# Side-chain recognition between a minibinder and a PRC-barrel protein

The target was a PRC-barrel domain-containing protein from *Novosphingobium*.

Target sequence: MTEVSPAAPTLVEAETSGLKVRSRDGDTLGHVKALMVDKRSGQATFAVLSLGGFLGFNKSFYPVPFGVLGYDPAGDDYIVTIDRRVLEGGPSWASNAPDFNQAYADRVSSYYGTVPTQIA

Starting binder sequence: SEEERKSKLRFRFRDQDDGSKTKVRELDLAKASDAEIDAFLDRLARELGVSPRVLARMLFVVARQRLLAAASRRLRRAIRRFLRRVDAAERRHQ

In silico complex, binder last:
């Protein structure tokens, strides 16, 4: 395996209260475990969702581009704006978080059909 | 508990000096004094290697999450104190 010279990651994982995450149909899927914040801009670019043990998800954590979530002020929670089956098949892990570098961020963005986040 | 989670901050990031290591920095806003919160922000800015304004933006993003209202107010006040200290220091260098 050829190791690429590591660059300092620009994303910071910020764990907070973990708002609930619901499907478009209203079913609770889990909660936000963390936001990935780009330390160059200070903006949230991805969310890491904790979905394990809810509604049959096979892995524990599912990163999504932040724009996939819509905030619902009535419920003070997030709604996943895509079909849950797309989410079920997405990049995910059980216990050992990946290195959230540019390649991984690009993989997540490409899966969800979004413009890759520039980590410059 | 849910209330404890609603008052805690936790950041996970790569160590700038040893990229193979992950640092975790945590603060309980319900239990910390204002001085402890201010020191936490100073340390976080240094360890992340970000400008004060970027750190403030990151922290305001976090403060908009589902924190207990009192914890959110304390965090916002601490961010404003931090920026005032930075502004004062910049004026002394001019």
């Amino acid at each position: 395996m050829t190791e690429v010279s590591p660059a300092a990651p620009t994303l910071v994982e910020a764990e907070t209260s973990g708002l609930k995450v619901r499907s478009r149909d209203g079913d609770t899927l889990g909660h936000v475990k963390a936001l990935m914040v780009d330390k160059r801009s200070g903006q949230a670019t991805f969310a890491v969702l904790s979905l394990g043990g809810f509604l049959g998800f096979n892995k524990s954590f599912y990163p999504v581009p932040f724009g996939v979530l819509g905030y619902d002020p009535a419920g003070d929670d997030y709604i996943v704006t895509i079909d849950r089956r797309v989410l079920e098949g997405g990049p995910s892990w059980a216990s050992n978080a990946p290195d959230f570098n540019q390649a991984y961020a690009d993989r997540v963005s490409s899966y969800y059909g979004t413009v890759p986040t520039q980590i410059a | 508990s849910e209330e404890e989670r609603k008052s805690k901050l936790r950041f996970r990031f790569r160590d700038q000096d040893d990229g193979s290591k992950t640092k975790v920095r945590e603060l309980d806003l319900a239990k910390a004094s204002d001085a402890e919160i201010d020191a936490f922000l100073d340390r976080l800015a240094r360890e992340l290697g970000v400008s004060p304004r970027v750190l403030a933006r990151m922290l305001f993003v976090v403060a908009r999450q589902r924190l207990l209202a009192a914890a959110s107010r304390r965090l916002r006040r601490a961010i404003r104190r931090f920026l005032r200290r930075v502004d004062a220091a910049e004026r002394r260098h001019q």

All structures and binding outcomes described here came from computation, and none was measured.

## Helix 3 and strand 1 of the binder

The first round made the substitution M58Q in the starting design, which served as the reference, the best design so far. With it, the binder was predicted to be far weaker. Met58, on helix 3, had rested against the target's Val12, Val37, Lys39 and Gly42, whereas the variant had no reliable bound structure. Glutamine is similar in length, but its amide needs hydrogen-bond partners that this largely nonpolar patch probably could not supply.

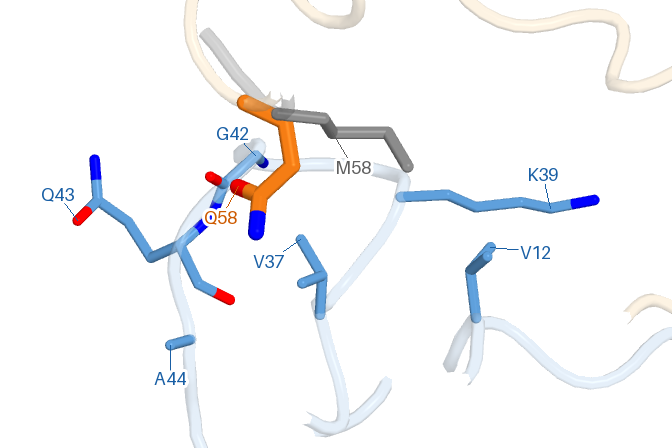
M58Q laid onto the reference pose near the target's Val12, Val37, Lys39 and Gly42, with the old side chain in gray, the new one in orange and target residues in blue. In every panel, a dashed line is a polar contact in that particular model; the text counts only contacts that most of the models share.

For F11H, the computed verdict was a severely impaired binder. Phe11, on strand 1, had covered the target's Val12 and Ala14, and with histidine the complex could not be modelled confidently. A ring alone was evidently insufficient, perhaps because imidazole is smaller and much more polar than phenyl.

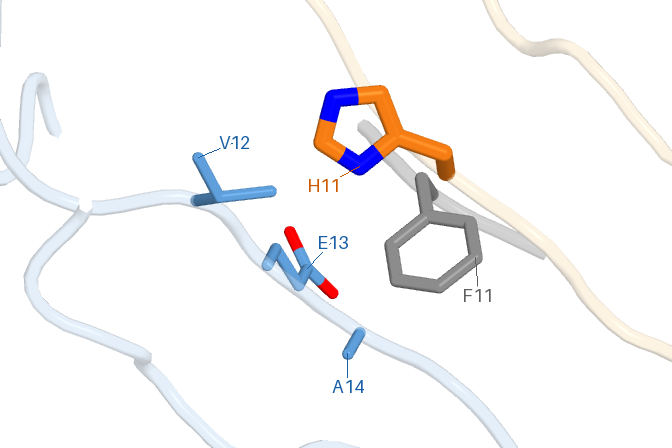
F11H laid onto the reference pose beside the target's Val12, Glu13 and Ala14.

F13L left the predicted hold on the target far looser. Phe13, on the same strand, had also leaned on the target's Val12, and the leucine variant settled into no dependable pose. Leucine is hydrophobic too, so the size or flat shape of the ring seemed to matter.

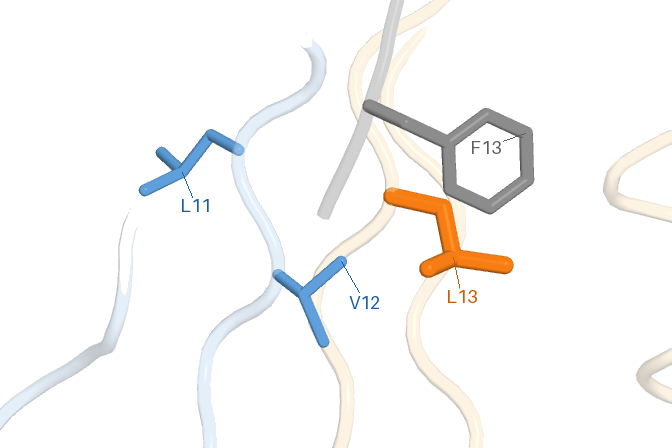
F13L near the target's Leu11 and Val12.

Swapped into the reference, R57L sharply impaired predicted binding. Arg57, on helix 3, had hydrogen-bonded to the backbone of the target's Ser41 and lain against Gly42. No trustworthy complex emerged with leucine, whose side chain lacks both the reach of arginine and any hydrogen-bond donor.

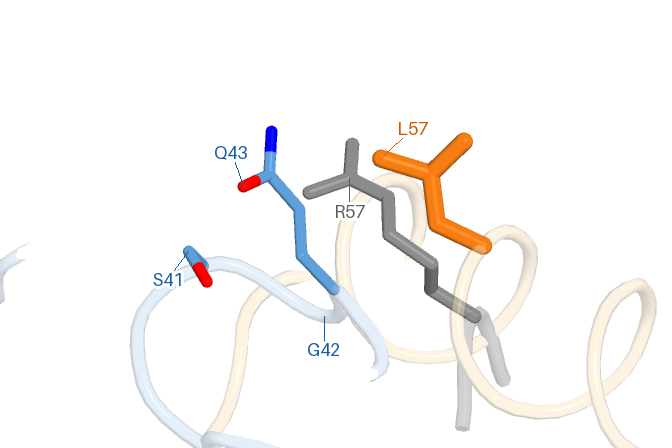
R57L beside the target's Ser41, Gly42 and Gln43.

## The end of helix 3

Following Q65H, the binder was expected to bind about as strongly as before. Gln65 had touched the target's Thr16 and Leu35 and hydrogen-bonded to Tyr78. Histidine kept the Leu35 contact and the bond but let go of Thr16, while the binder's Arg14 slipped off the target's Pro9. The polar ring apparently stood in adequately for the amide, and the reference was unchanged.

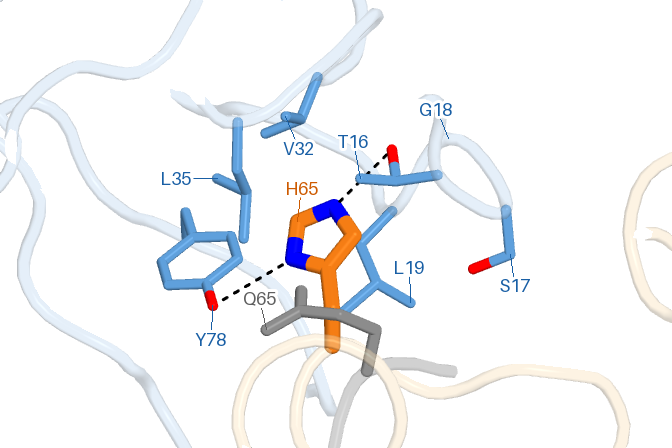
Q65H among the target's Thr16, Leu35 and Tyr78.

With Q65N in place, the design came out as a stronger predicted binder. The shorter amide exchanged the contacts of glutamine for hydrogen bonds to the target's Thr16 and the backbone of Leu19, along with packing against Gly18. Removing a methylene probably brought the polar group into better register with this loop, making the bond to Tyr78 dispensable. The variant became the reference.

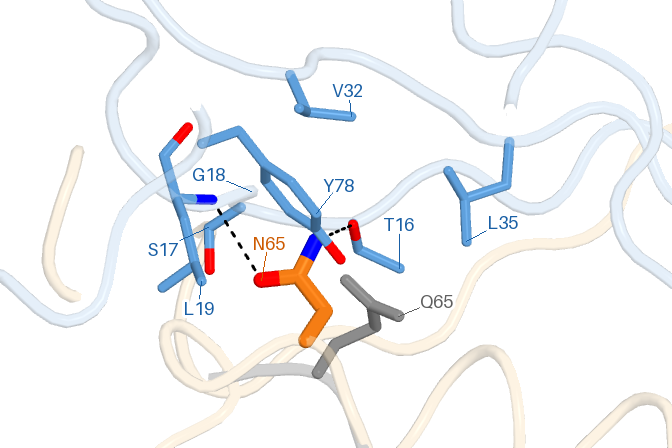
Q65N with the target's Thr16, Gly18, Leu19 and Tyr78.

## Helix 1, position 57 and the strand 1 side chains

The modelled verdict on S7R was an impaired binder. Neither serine nor arginine at this helix 1 position kept a lasting contact with the target, although the binder's Leu48 lost its packing on the target's Val12. The bulkier, charged residue may have acted indirectly, but its own contacts offered no explanation.

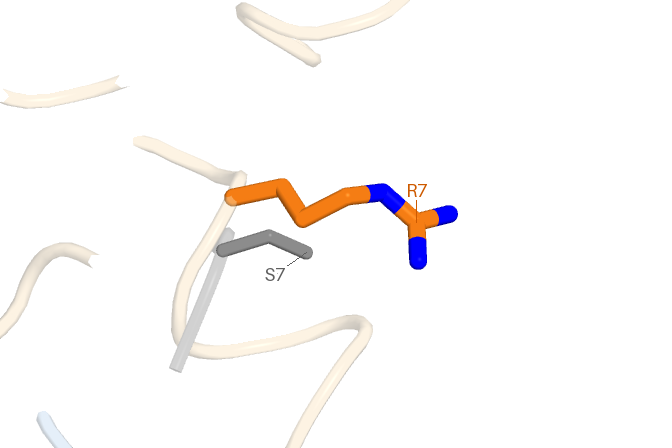
S7R, with no target residue close enough to be drawn.

R57N loosened the predicted grip relative to the reference. Asparagine still met the target's Gly42 but lacked the hydrogen bond that arginine made to the Ser41 backbone. Added packing of the binder's Val54 on the target's Lys39 did not compensate. Asparagine can donate hydrogen bonds, but it was presumably too short to make this one.

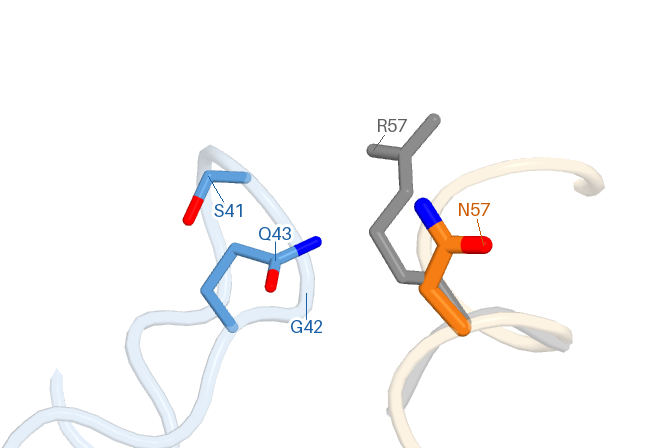
R57N next to the target's Ser41, Gly42 and Gln43.

Introduced into the reference, F13M reduced computed binding. Phenylalanine had packed against the target's Val12, whereas methionine made no persistent contact. Taken with the leucine result, this suggested that a broad, rigid ring reached Val12 in a way these aliphatic side chains could not.

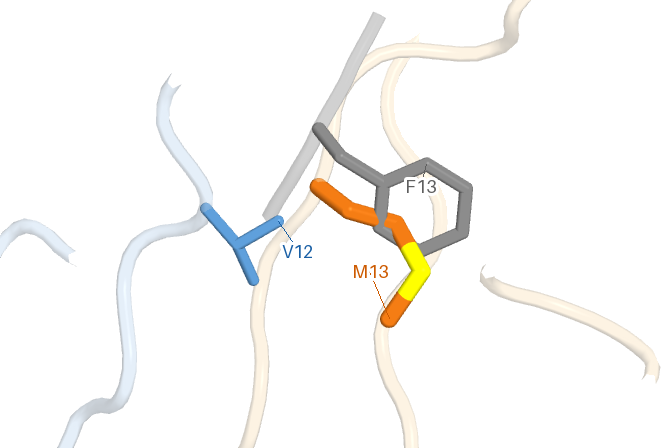
F13M beside the target's Val12.

After F11Q, the binder was predicted to bind far more weakly. The phenyl ring that had covered the target's Val12 and Ala14 gave way to a flexible amide, and no credible pose was found. As with histidine, a polar group appeared to be a poor partner for these nonpolar side chains.

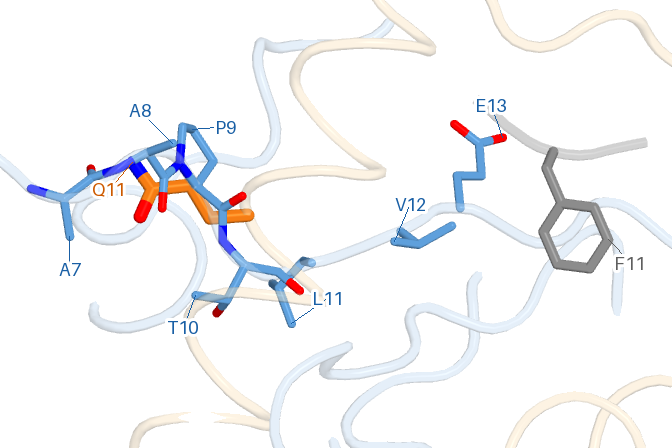
F11Q laid onto the reference pose along the target segment from Ala7 to Glu13.

Swapping in R57Y produced a much weaker binder in the prediction. Tyrosine lay against the target's Gly42 and Gln43 but did not hydrogen-bond to the Ser41 backbone, and the binder's Lys6 lost touch with the target's Ser17. Extra packing thus seemed no replacement for the long, flexible, charged donor that arginine provided.

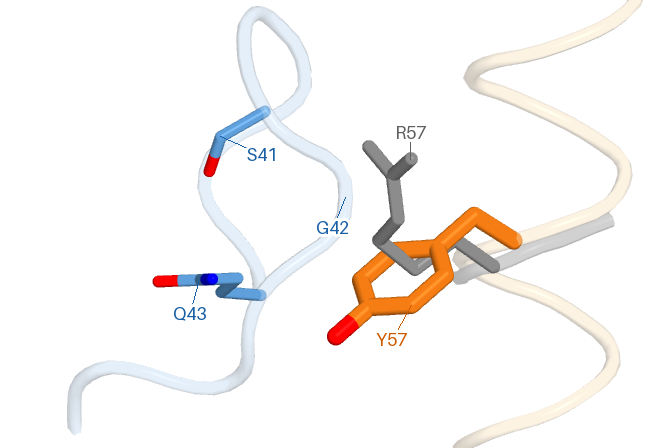
R57Y against the target's Ser41, Gly42 and Gln43.

The F11S variant was computed to be badly impaired. It yielded no convincing complex in which to trace contacts. Serine is both small and polar, so it would probably have left the target's Val12 and Ala14 without the cover that phenylalanine had given them.

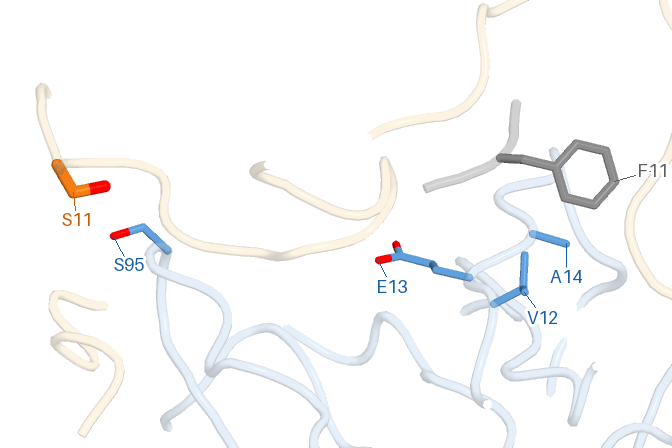
F11S laid onto the reference pose near the target's Val12, Glu13, Ala14 and Ser95.

F11I left the modelled hold looser than that of the reference. Isoleucine retained the contact with the target's Ala14 but lost Val12, while the binder's Val62 newly touched Ala14. The penalty was milder than with the polar replacements, suggesting that hydrophobicity did part of the work and that the larger ring was needed to span both residues.

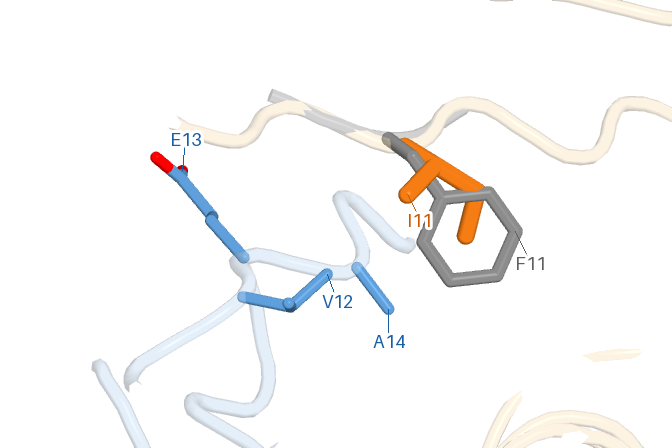
F11I beside the target's Val12, Glu13 and Ala14.

Placed in the reference, R5K did not appreciably alter predicted binding and was not carried forward. Arginine and lysine at this helix 1 position both merely grazed the target's Ser17. With the positive charge preserved at the fringe of the interface, there was probably little to gain or lose.

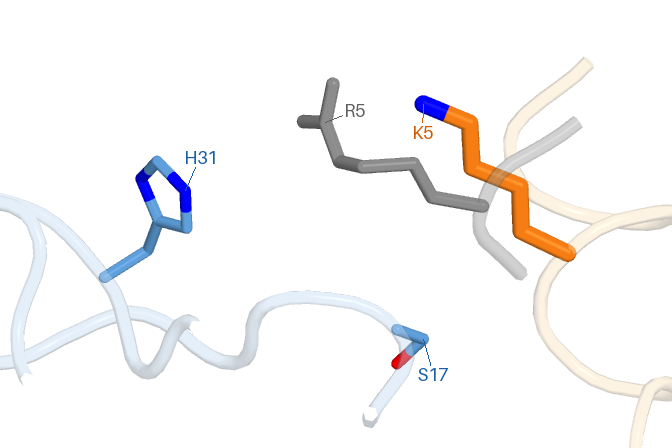
R5K near the target's Ser17 and His31.

## Helices 2 and 3 and the adjoining loop

Following L41F, the binder was predicted to bind more strongly, and this variant, Q65N/L41F, became the reference. Neither leucine nor phenylalanine at this helix 2 position made sustained contact with the target, so the interface did not account for the gain. The larger ring may have improved packing within the binder, though that remained conjecture.

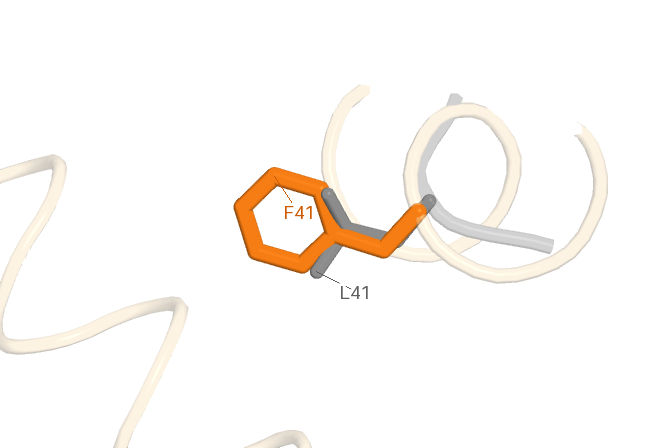
L41F, with no target residue near enough to be shown.

With V54D swapped in, the binder ended up weaker in the model. Val54, on helix 3, had only brushed the target loop from Lys39 to Gly42. Aspartate remained in marginal contact with Lys39 and Arg40 but formed no salt bridge, and the binder's Met58 lost its packing on the target's Gly42. A carboxylate that sheds water without pairing is costly, which might explain why the nearby positive charges did not help.

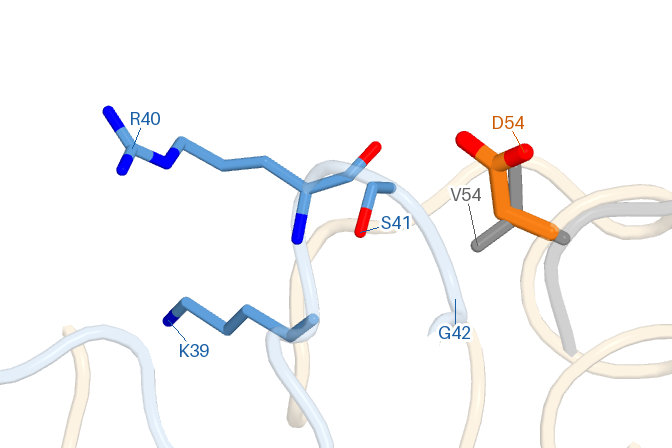
V54D beside the target's Lys39, Arg40, Ser41 and Gly42.

For R64N, the predicted verdict was an equivalent binder, and the reference kept its arginine. Neither residue at this helix 3 position engaged the target consistently, which fitted the indifference to a shorter, uncharged side chain.

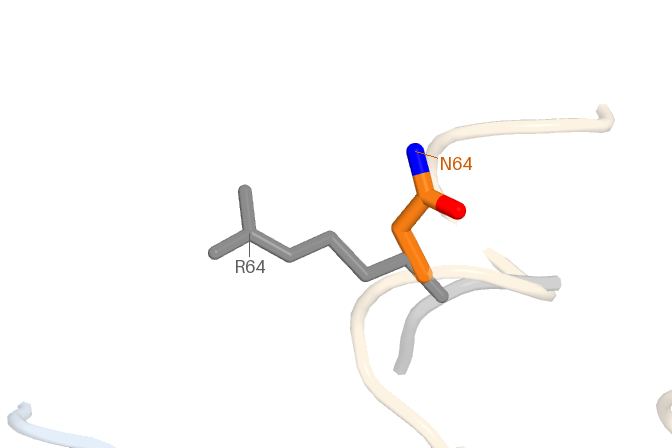
R64N, with the old binder laid onto the new pose and no target residue close enough to be drawn.

L48Q made the computed hold on the target much looser. Leu48, on helix 2, had packed against the target's Val12 while its backbone hydrogen-bonded to Lys39. Glutamine still made a hydrogen bond to Lys39 but gave up Val12. The hydrophobic contact therefore appeared to be the part that a polar side chain could not replace.

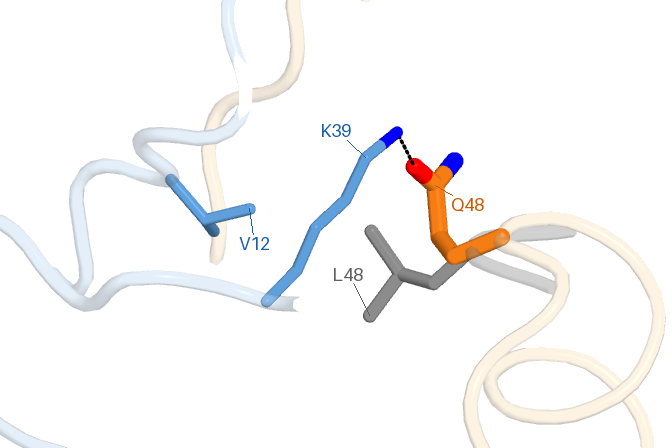
L48Q with the target's Val12 and Lys39.

Swapped into the reference, R66I greatly boosted predicted binding and was kept. Arg66, in the loop after helix 3, had only skimmed the target's Thr16, Ser17 and Leu19, whereas isoleucine packed against Thr16. New backbone-to-backbone hydrogen bonds joined the binder's Asn65 to the target's Leu19 and the binder's Leu67 to the target's Ser17, although the binder's Arg10 stopped packing on the target's Glu15. Being β-branched, isoleucine favors an extended backbone, and it may have set the loop in a shape suited to this pairing.

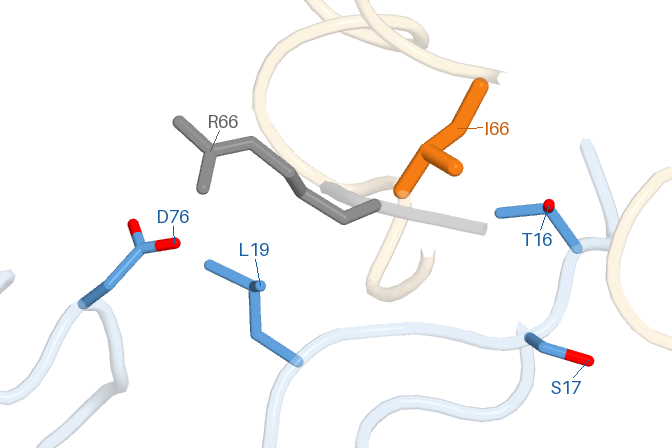
R66I near the target's Thr16, Ser17, Leu19 and Asp76.

## The assembled interface

The best design overall was Q65N/L41F/R66I. It was predicted to bind far better than the starting design, and its interface was modelled with confidence.

Final binder sequence: SEEERKSKLRFRFRDQDDGSKTKVRELDLAKASDAEIDAFFDRLARELGVSPRVLARMLFVVARNILLAAASRRLRRAIRRFLRRVDAAERRHQ

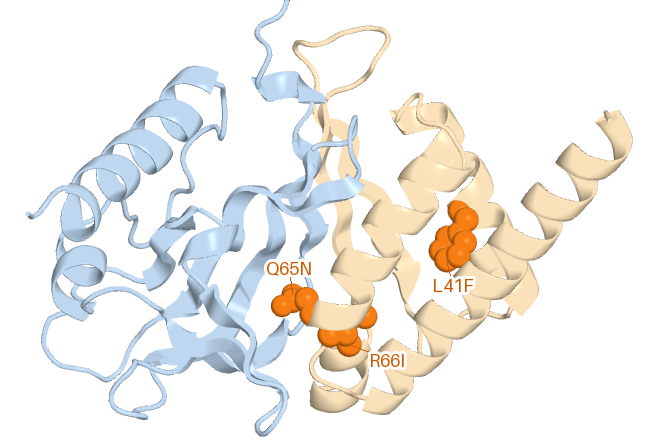
The whole final complex, with the target in pale blue, the binder in pale orange and the side chains that differ from the start as orange spheres.

## What the target asks of a binder

The predictions favored hydrophobic cover for the target's Val12, supplied by the binder's Phe11, Phe13, Leu48 and Met58. Phenylalanine outperformed every alternative tried at positions 11 and 13, including aliphatic ones. Polar residues at 11, 48 or 58 brought large predicted losses.

Beside this cluster, the binder's Arg10 and Arg12 paired through their backbones with the target's Glu15 and Glu13, respectively, and formed salt bridges with them, while the binder's Arg14 paired its charge with the target's Asp99. These arginines were never substituted, so their importance was inferred from structure alone.

At the target loop from Lys39 to Gly42, the models preferred arginine at binder position 57, where it reached the Ser41 backbone, and valine over aspartate at 54. At the target segment from Thr16 to Leu19, they favored a short amide at binder position 65 and a branched hydrophobic residue at 66. In the final complex, Asn65 also packed on the target's Val32 and Leu35, and the backbones of Asn65 and Leu67 bonded to those of the target's Leu19 and Ser17.

On the binder's periphery, positions 5 and 64 tolerated the substitutions tried, while phenylalanine was favored at 41 and arginine disfavored at 7 for reasons that remained unclear. Above all, the predictions argued against placing polar groups over the target's Val12, shrinking the binder's aromatic rings there, or giving up the hydrogen bond from its Arg57.